# Editing a minibinder against ribosomal RNA small subunit methyltransferase A

The target is ribosomal RNA small subunit methyltransferase A from Lygus hesperus.

Target sequence: MTYRHLLFMQQRLMAQLRLGYKDKFSLYVDKKRHVIDCTALCMSCNRLEQETLGHFILLCPIYKPYRLHYLQRFVPESCTIPAERVDSTMLDLLNCSDDLDKVAAICRYVRSALRLRSFSLNE

Starting binder: NSYSSLSRRQIRFIVRNAIEASKITGEKSPREIAKEYFKDLSSSYSEEEIEEIVDRYLKEFENQ

Computed backbone of the complex, before any changes:
């Protein structure tokens, strides 16, 4: 994969994340469409929480190792995020147009989390 | 209330994902990650129970 193709794929994924669909969102990673229904419970964890974008990126415990690895310097995992601040925290995280390192970190998180999520759906 | 005990399927999922996350991140062992998952996903298990379950399921994946 060339450098320019990688940047295009990352920018496309960032655009999909920023759209923040209330009922569903689609992410395209590794030539596969991943659809997340935000009205359904997260099947990856046992917390009985809806699988919103905020849950998927910031809260779900099954993806915590990926947050620690890729996102810790942007959103420290040791910080408890109050429910009323989840949306603003997501907006701040996704506001990164010129920060290529941050864009790459977010995209690597999403790729790793979606791969793991696919395992939960096949169980 | 999501602190009920975990099913065999959920436990296998947790341990498999701990192995994968350990491989990708390279920072913690599968054992360390699996124990953290248990603590994050359920309060029904003692530390000793978690150690025993994690050891058992890690051996299952080593034998595959």
């Amino acid at each position: 994969m060339t450098y320019r193709h990688l940047l295009f794929m990352q920018q496309r994924l960032m655009a999909q994340l920023r759209l923040g669909y209330k009922d569903k969102f689609s992410l395209y990673v590794d030539k596969k469409r991943h659809v997340i229904d935000c009205t359904a419970l997260c099947m990856s964890c046992n917390r009985l929480e809806q699988e919103t974008l905020g849950h998927f990126i910031l809260l779900c415990p099954i993806y915590k190792p990926y947050r620690l690895h890729y996102l810790q310097r942007f959103v420290p995992e040791s910080c408890t995020i109050p429910a009323e601040r989840v949306d603003s925290t997501m907006l701040d995280l996704l506001n990164c147009s010129d920060d290529l390192d941050k864009v790459a970190a977010i995209c690597r998180y999403v790729r790793s989390a979606l791969r793991l999520r696919s395992f939960s759906l096949n169980e | 209330n999501s602190y009920s005990s975990l099913s065999r399927r959920q436990i296998r999922f947790i341990v498999r994902n701990a192995i994968e996350a350990s491989k990708i991140t390279g920072e913690k062992s599968p054992r360390e990650i699996a124990k953290e998952y248990f603590k994050d996903l359920s309060s029904s298990y003692s530390e000793e129970e978690i150690e025993e379950i994690v050891d058992r399921y890690l051996k299952e994946f080593e034998n595959q």

Every structure and outcome here is a computed prediction, presumably a reasonable guess, but never measured.

## 1. S2A/I33E/D40N

Is S2A/I33E/D40N a tighter or a looser binder than the starting design, our first template? Looser, by prediction, so the template stays.

Binder D40, in helix 2, rests against target P61 and forms a salt bridge with target K64, which neutral asparagine cannot keep. Binder S2 grazes the target loop around N46, and binder I33 grazes target P65. The candidate cannot be placed reliably, and no single edit can be blamed.

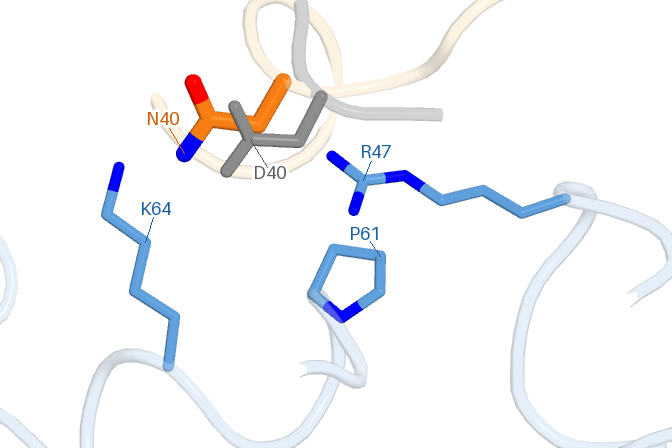
D40N laid onto the template's pose, with the old side chain gray, the new one orange and target R47, P61 and K64 blue. These views use one predicted model apiece and draw its polar contacts as dashes; the text follows the consensus of the predictions, so the two can differ.

## 2. N17M

Suppose we introduce N17M: what happens to binding? Predicted binding stays about the same, and the edit is not kept.

In helix 1, binder N17 lies against target L116. The longer, nonpolar methionine also reaches target I62 and F119. Meanwhile binder F13 trades target I62 for E123, and binder E20 picks up target L116. Gains and losses may cancel.

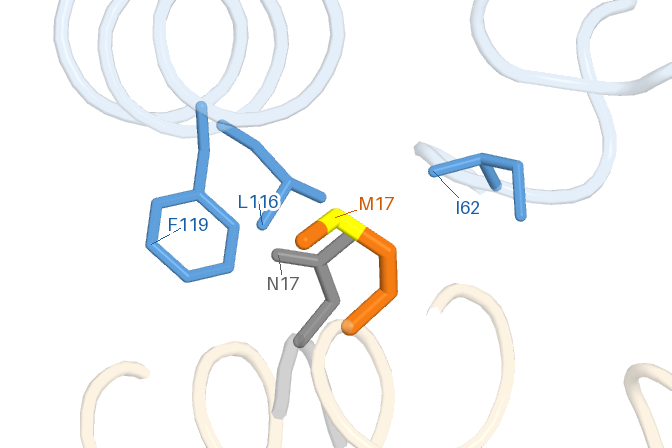
N17M with target I62, L116 and F119.

## 3. N17L/K28R/D40P

Is N17L/K28R/D40P harmful or helpful? Very harmful, the prediction suggests.

In the template, binder N17 meets target L116, binder loop residue K28 skims target L68, and binder D40 pairs with target K64. Proline removes that charge and may distort helix 2, although the candidate has no dependable pose to confirm this.

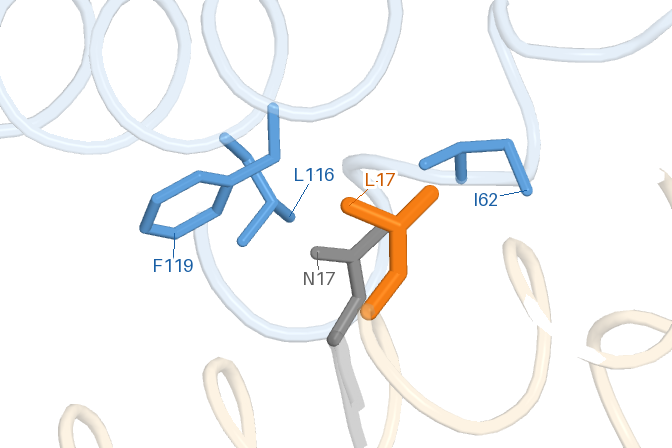
N17L with target I62, L116 and F119.

## 4. F13L/R16Y/D40N

Does F13L/R16Y/D40N bind more tightly or more loosely than the template? More loosely, as modelled.

The ring of binder F13, in helix 1, sits against target S44, I62 and S120, and leucine offers less surface. The other edits remove the charges that pair binder R16 with target E123 and binder D40 with target K64. Any of these could matter; the new arrangement is uncertain.

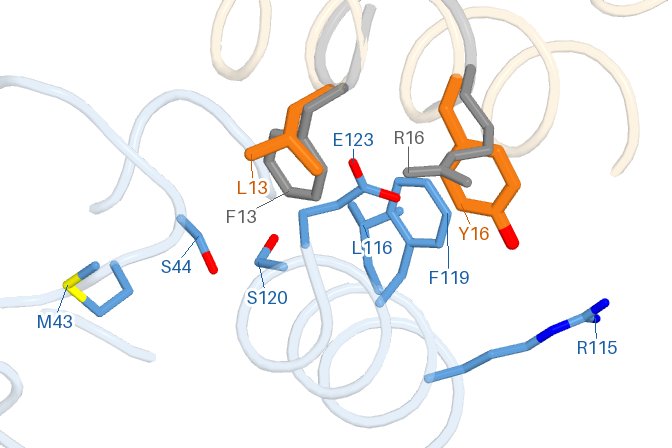
F13L/R16Y with target residues including S44, F119, S120 and E123.

## 5. E27D/I33M/D40Q

What happens if we make E27D/I33M/D40Q? Predicted binding falls sharply.

Binder E27 reaches from a loop to hydrogen-bond with target H69, and the shorter aspartate may fall short. Glutamine at binder position 40 gives up the salt bridge to target K64, while I33M alters a marginal contact with target P65. No trustworthy pose emerges to test these explanations.

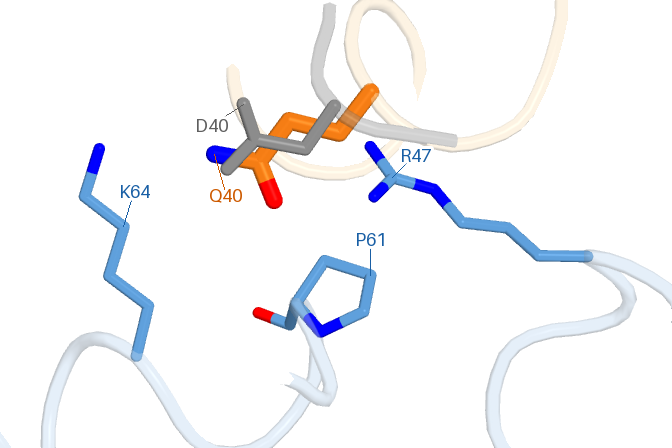
D40Q with target R47, P61 and K64.

## 6. E20D

Does E20D hurt or help? It is predicted to help, and this candidate becomes the template.

Binder E20, in helix 1, forms a salt bridge with target R115. Aspartate keeps the charge on a shorter arm, loses the bridge and only brushes target Y66. The contacts do not explain the gain, but they suggest that this bridge is dispensable.

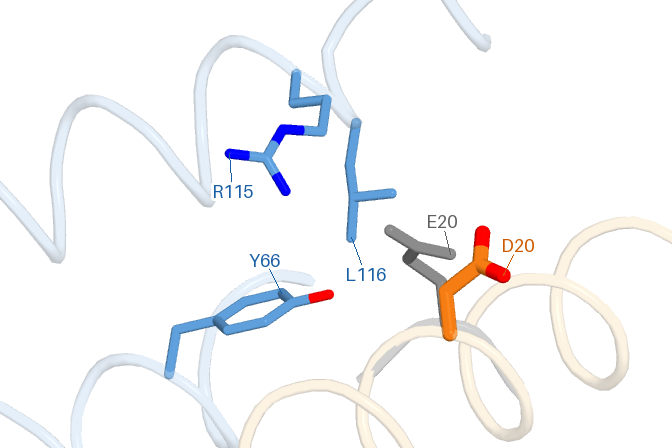
E20D with target Y66, R115 and L116.

## 7. L41Y

Is L41Y tighter or looser than the new template? Far looser, by prediction.

Binder L41, in helix 2, nestles against target C45, P61 and L121 and makes a backbone hydrogen bond with target N46. Tyrosine yields no reliable pose. Perhaps its rigid ring is too large for the space leucine fills.

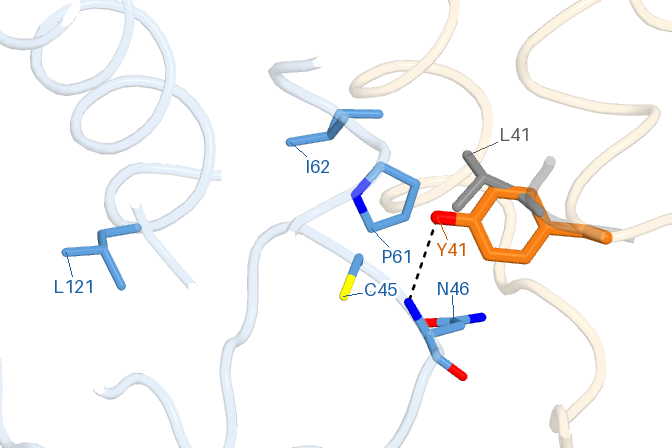
L41Y with target C45, N46, P61, I62 and L121.

## 8. Q10V/Y37N/L41N

Suppose we introduce Q10V/Y37N/L41N: how does binding respond? It is computed to drop steeply.

Binder Q10, in helix 1, touches target L121 and hydrogen-bonds to target N122, a bond valine's side chain cannot make. Binder Y37, in helix 2, covers target I62 and P65 and hydrogen-bonds to that isoleucine's backbone. Asparagines at binder positions 37 and 41 plausibly strip away nonpolar packing, though the candidate's placement is unresolved.

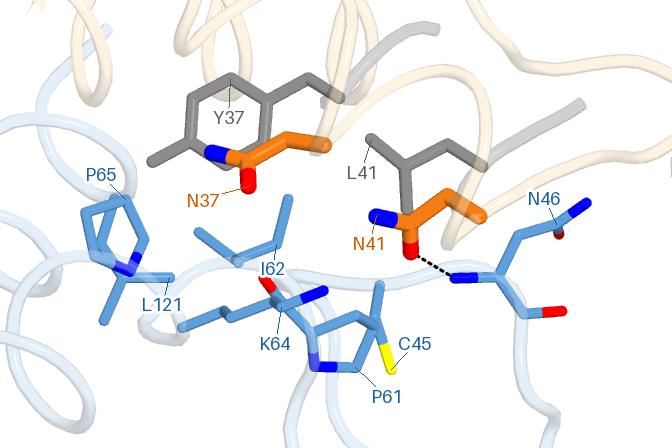
Y37N/L41N with target residues including C45, P61, I62 and P65.

## 9. Y3T/L6Q/T25E

Is Y3T/L6Q/T25E harmful or helpful? Very harmful, as modelled.

In the binder's opening loop, Y3 has no lasting contact and L6 just reaches target N46. Binder T25, in helix 1, lies against target Y66 and H69, where a longer, charged side chain may fit poorly. With simultaneous edits and no credible pose, the cause remains open.

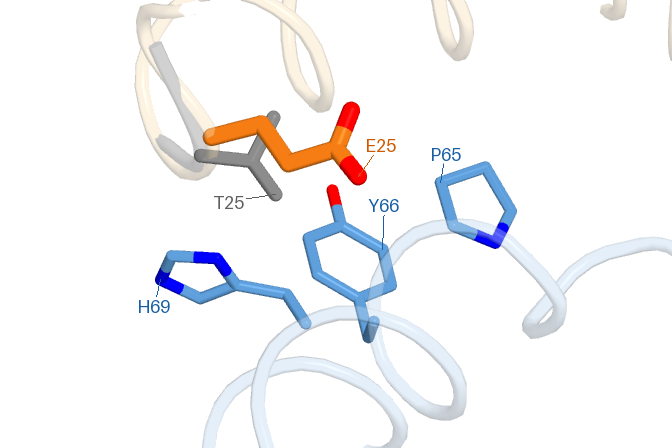
T25E laid onto the template's pose, with target P65, Y66 and H69.

## 10. L6P

Does L6P tighten or loosen binding? It is predicted to loosen it greatly.

Binder L6 hardly meets target N46, so lost packing scarcely explains why this candidate cannot be positioned with confidence. Proline restricts the backbone and may disfavor a loop shape that this template needs.

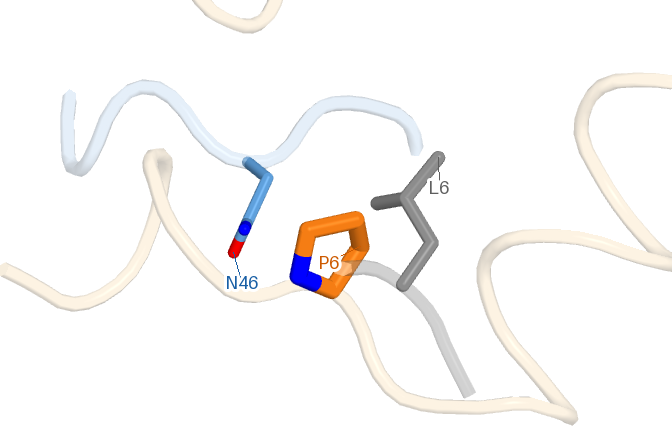
L6P with target N46.

## 11. Y3F/D20N/L41W

What happens with Y3F/D20N/L41W? Computed binding decreases greatly.

Tryptophan at binder position 41 keeps target C45 and the backbone bond with target N46, but trades packing against target P61 and L121 for S44 and N46. Binder F13 also loses target I62. Neither F3 nor N20 of the binder holds a steady contact. As with L41Y, a bulky ring seems ill suited here, though its effect is not isolated.

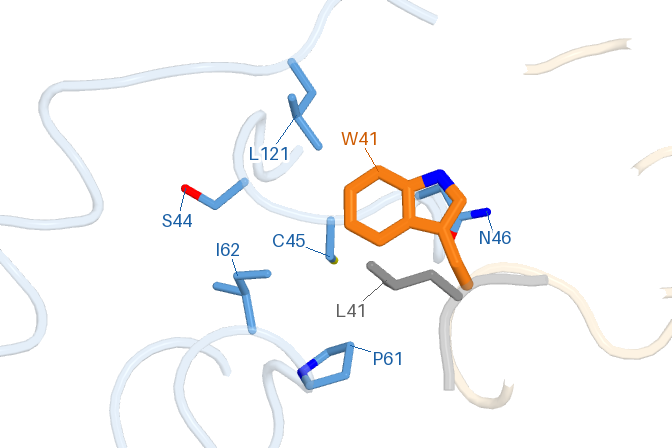
L41W with target residues including S44, C45, N46 and P61.

## 12. Q10K/N17S/D20I

Does Q10K/N17S/D20I hurt or help? It helps, by prediction, and all three edits enter the template.

Binder K10 leaves target L121 and N122 to hydrogen-bond with the backbone of target M43. The smaller binder S17 retains target L116, and binder I20 brings a nonpolar partner to the ring of target F119. Elsewhere, binder L6 settles against target N46, while binder T25 loses target Y66. The credit belongs to the set.

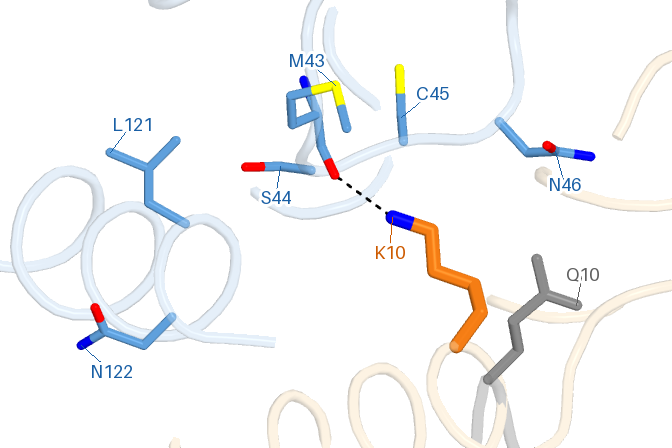
Q10K with target residues including M43, L121 and N122.

## 13. S4P/R16M/I24V

Is S4P/R16M/I24V tighter or looser than this template? Tighter, as modelled, and it is carried forward.

Where binder S4 only skims target N46, proline lies against target N46 and L48 and makes a backbone hydrogen bond with the former. Binder Y3 now meets target R47, so proline may be ordering the loop. In helix 1, binder M16 and V24 keep their predecessors' partners, target F119 and Y66 respectively, rings that suit nonpolar neighbors. Each edit's share is unknown.

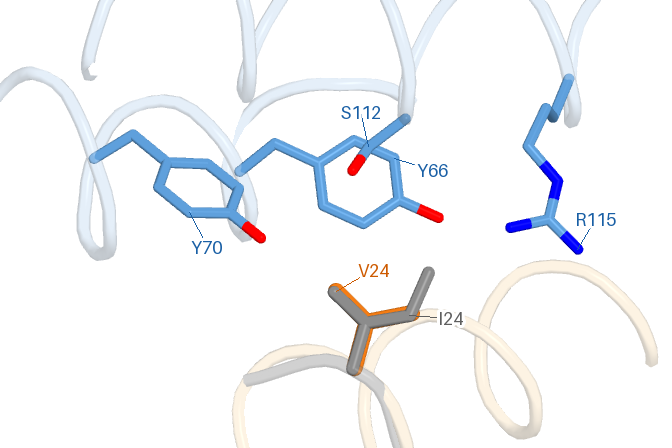
I24V with target Y66, Y70, S112 and R115.

## 14. S17M

Suppose we now introduce S17M: what happens? Predicted binding falls a long way.

Methionine touches the same target residues as serine, I62 and L116. But binder F13 loses target S44 and I62, and binder P4 loses its packing against target N46. New contacts from binder F13 to target E123 and binder T25 to target Y66 apparently do not compensate. Methionine may crowd binder F13; since N17M is roughly neutral in the starting design, the cost seems to depend on the surroundings and the residue replaced.

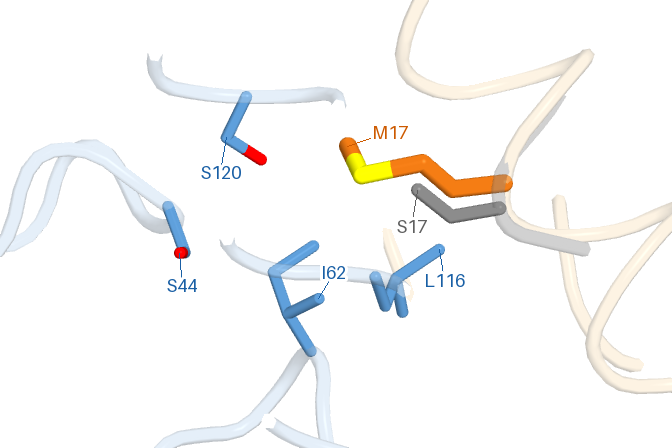
S17M with target S44, I62, L116 and S120.

## 15. L6P/E48K/E62L

Is L6P/E48K/E62L harmful or helpful? Neither, the prediction suggests, and the template stands.

Binder positions 48 and 62, in helix 3, have no persistent target contact before or after. Proline at binder position 6 only brushes target N46, and binder P4 stops packing there, at little apparent net cost.

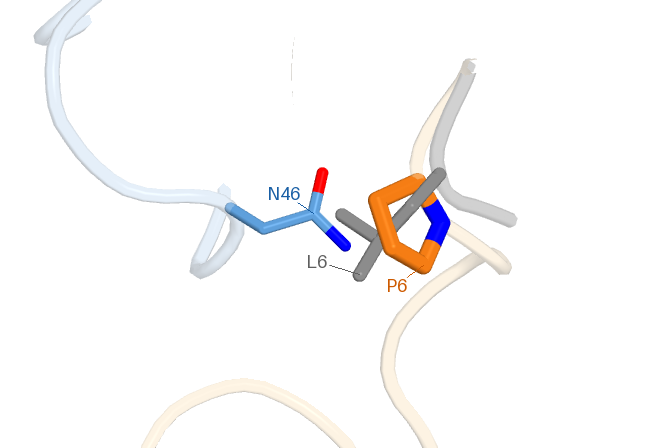
L6P with target N46.

## 16. P4Q/I14E/L41M

Does P4Q/I14E/L41M bind more tightly or more loosely? Much more loosely, by prediction.

Glutamine removes the binder proline that meets target N46 and L48. I14E puts a charge in helix 1 near nonpolar target I62, and L41M sets a more flexible chain where leucine meets target C45 and P61. Each could cost something, but there is no reliable pose to inspect.

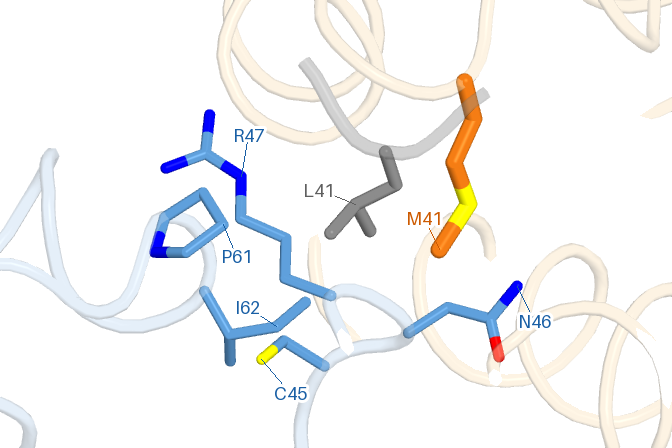
L41M laid onto the template's pose, with target residues including C45, N46 and P61.

## 17. L6P

What happens if we introduce L6P alone into the current template? Predicted binding stays roughly put, and the edit is not kept.

Packing against target N46 fades at binder positions 4 and 6, and binder F13 loses target I62. Yet the same edit is very costly in candidate 10. The edits adopted since may make the interface more tolerant of changes in this loop.

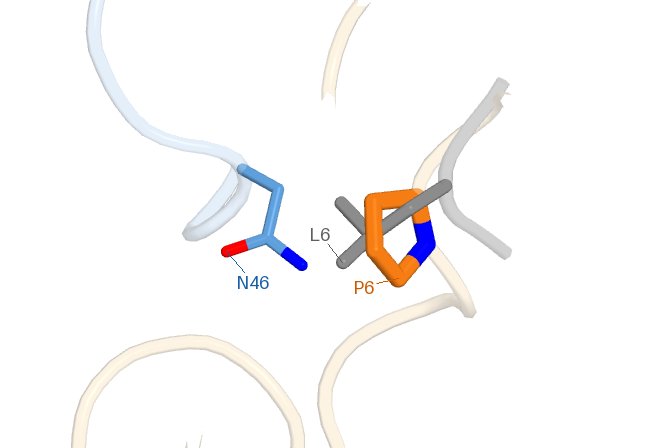
L6P with target N46.

## What this target wants from a binder

The best design is candidate 13, which carries S4P/Q10K/R16M/N17S/E20I/I24V and is predicted, with a confidently modelled interface, to bind far better than the start.

Final sequence: NSYPSLSRRKIRFIVMSAIIASKVTGEKSPREIAKEYFKDLSSSYSEEEIEEIVDRYLKEFENQ

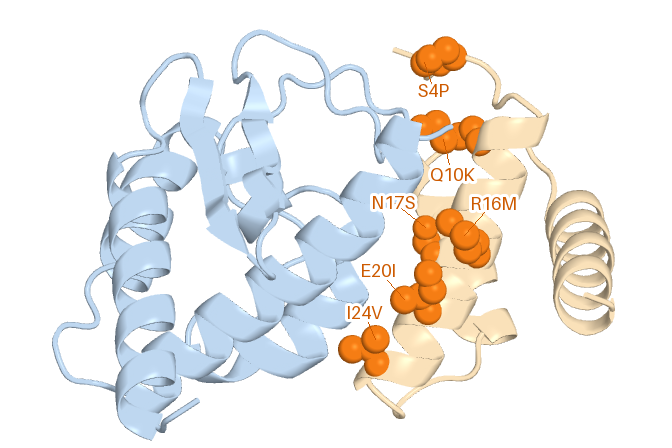
The final complex, with the target pale blue, the binder pale orange and side chains that differ from the start as orange spheres.

The predictions favor a largely nonpolar face on binder helix 1. Aromatic F13 spans target S44, I62, L116, F119 and S120, with a small residue beside it at binder position 17. Binder M16 and I20 cover target F119, while compact A21 and V24 meet the target's P65 and Y66 patch. Binder T25 and the hydrogen-bonding E27 engage target H69.

On binder helix 2, they favor keeping Y37 for packing and hydrogen bonding at target I62, and leucine at 41 against target C45 and P61. Binder D40, which ends with a backbone bond to target R47, also seems worth keeping, although it is never edited alone. The target loop from M43 to L48 is held by binder Y3, P4, L6 and K10, which combine packing with hydrogen bonds involving the backbone.

The predictions disfavor large rings at binder position 41 and methionine in place of binder S17. Proline at binder position 6 is neutral at best. A salt bridge to target R115 appears unnecessary, and an edit's predicted effect in one template need not carry over to another.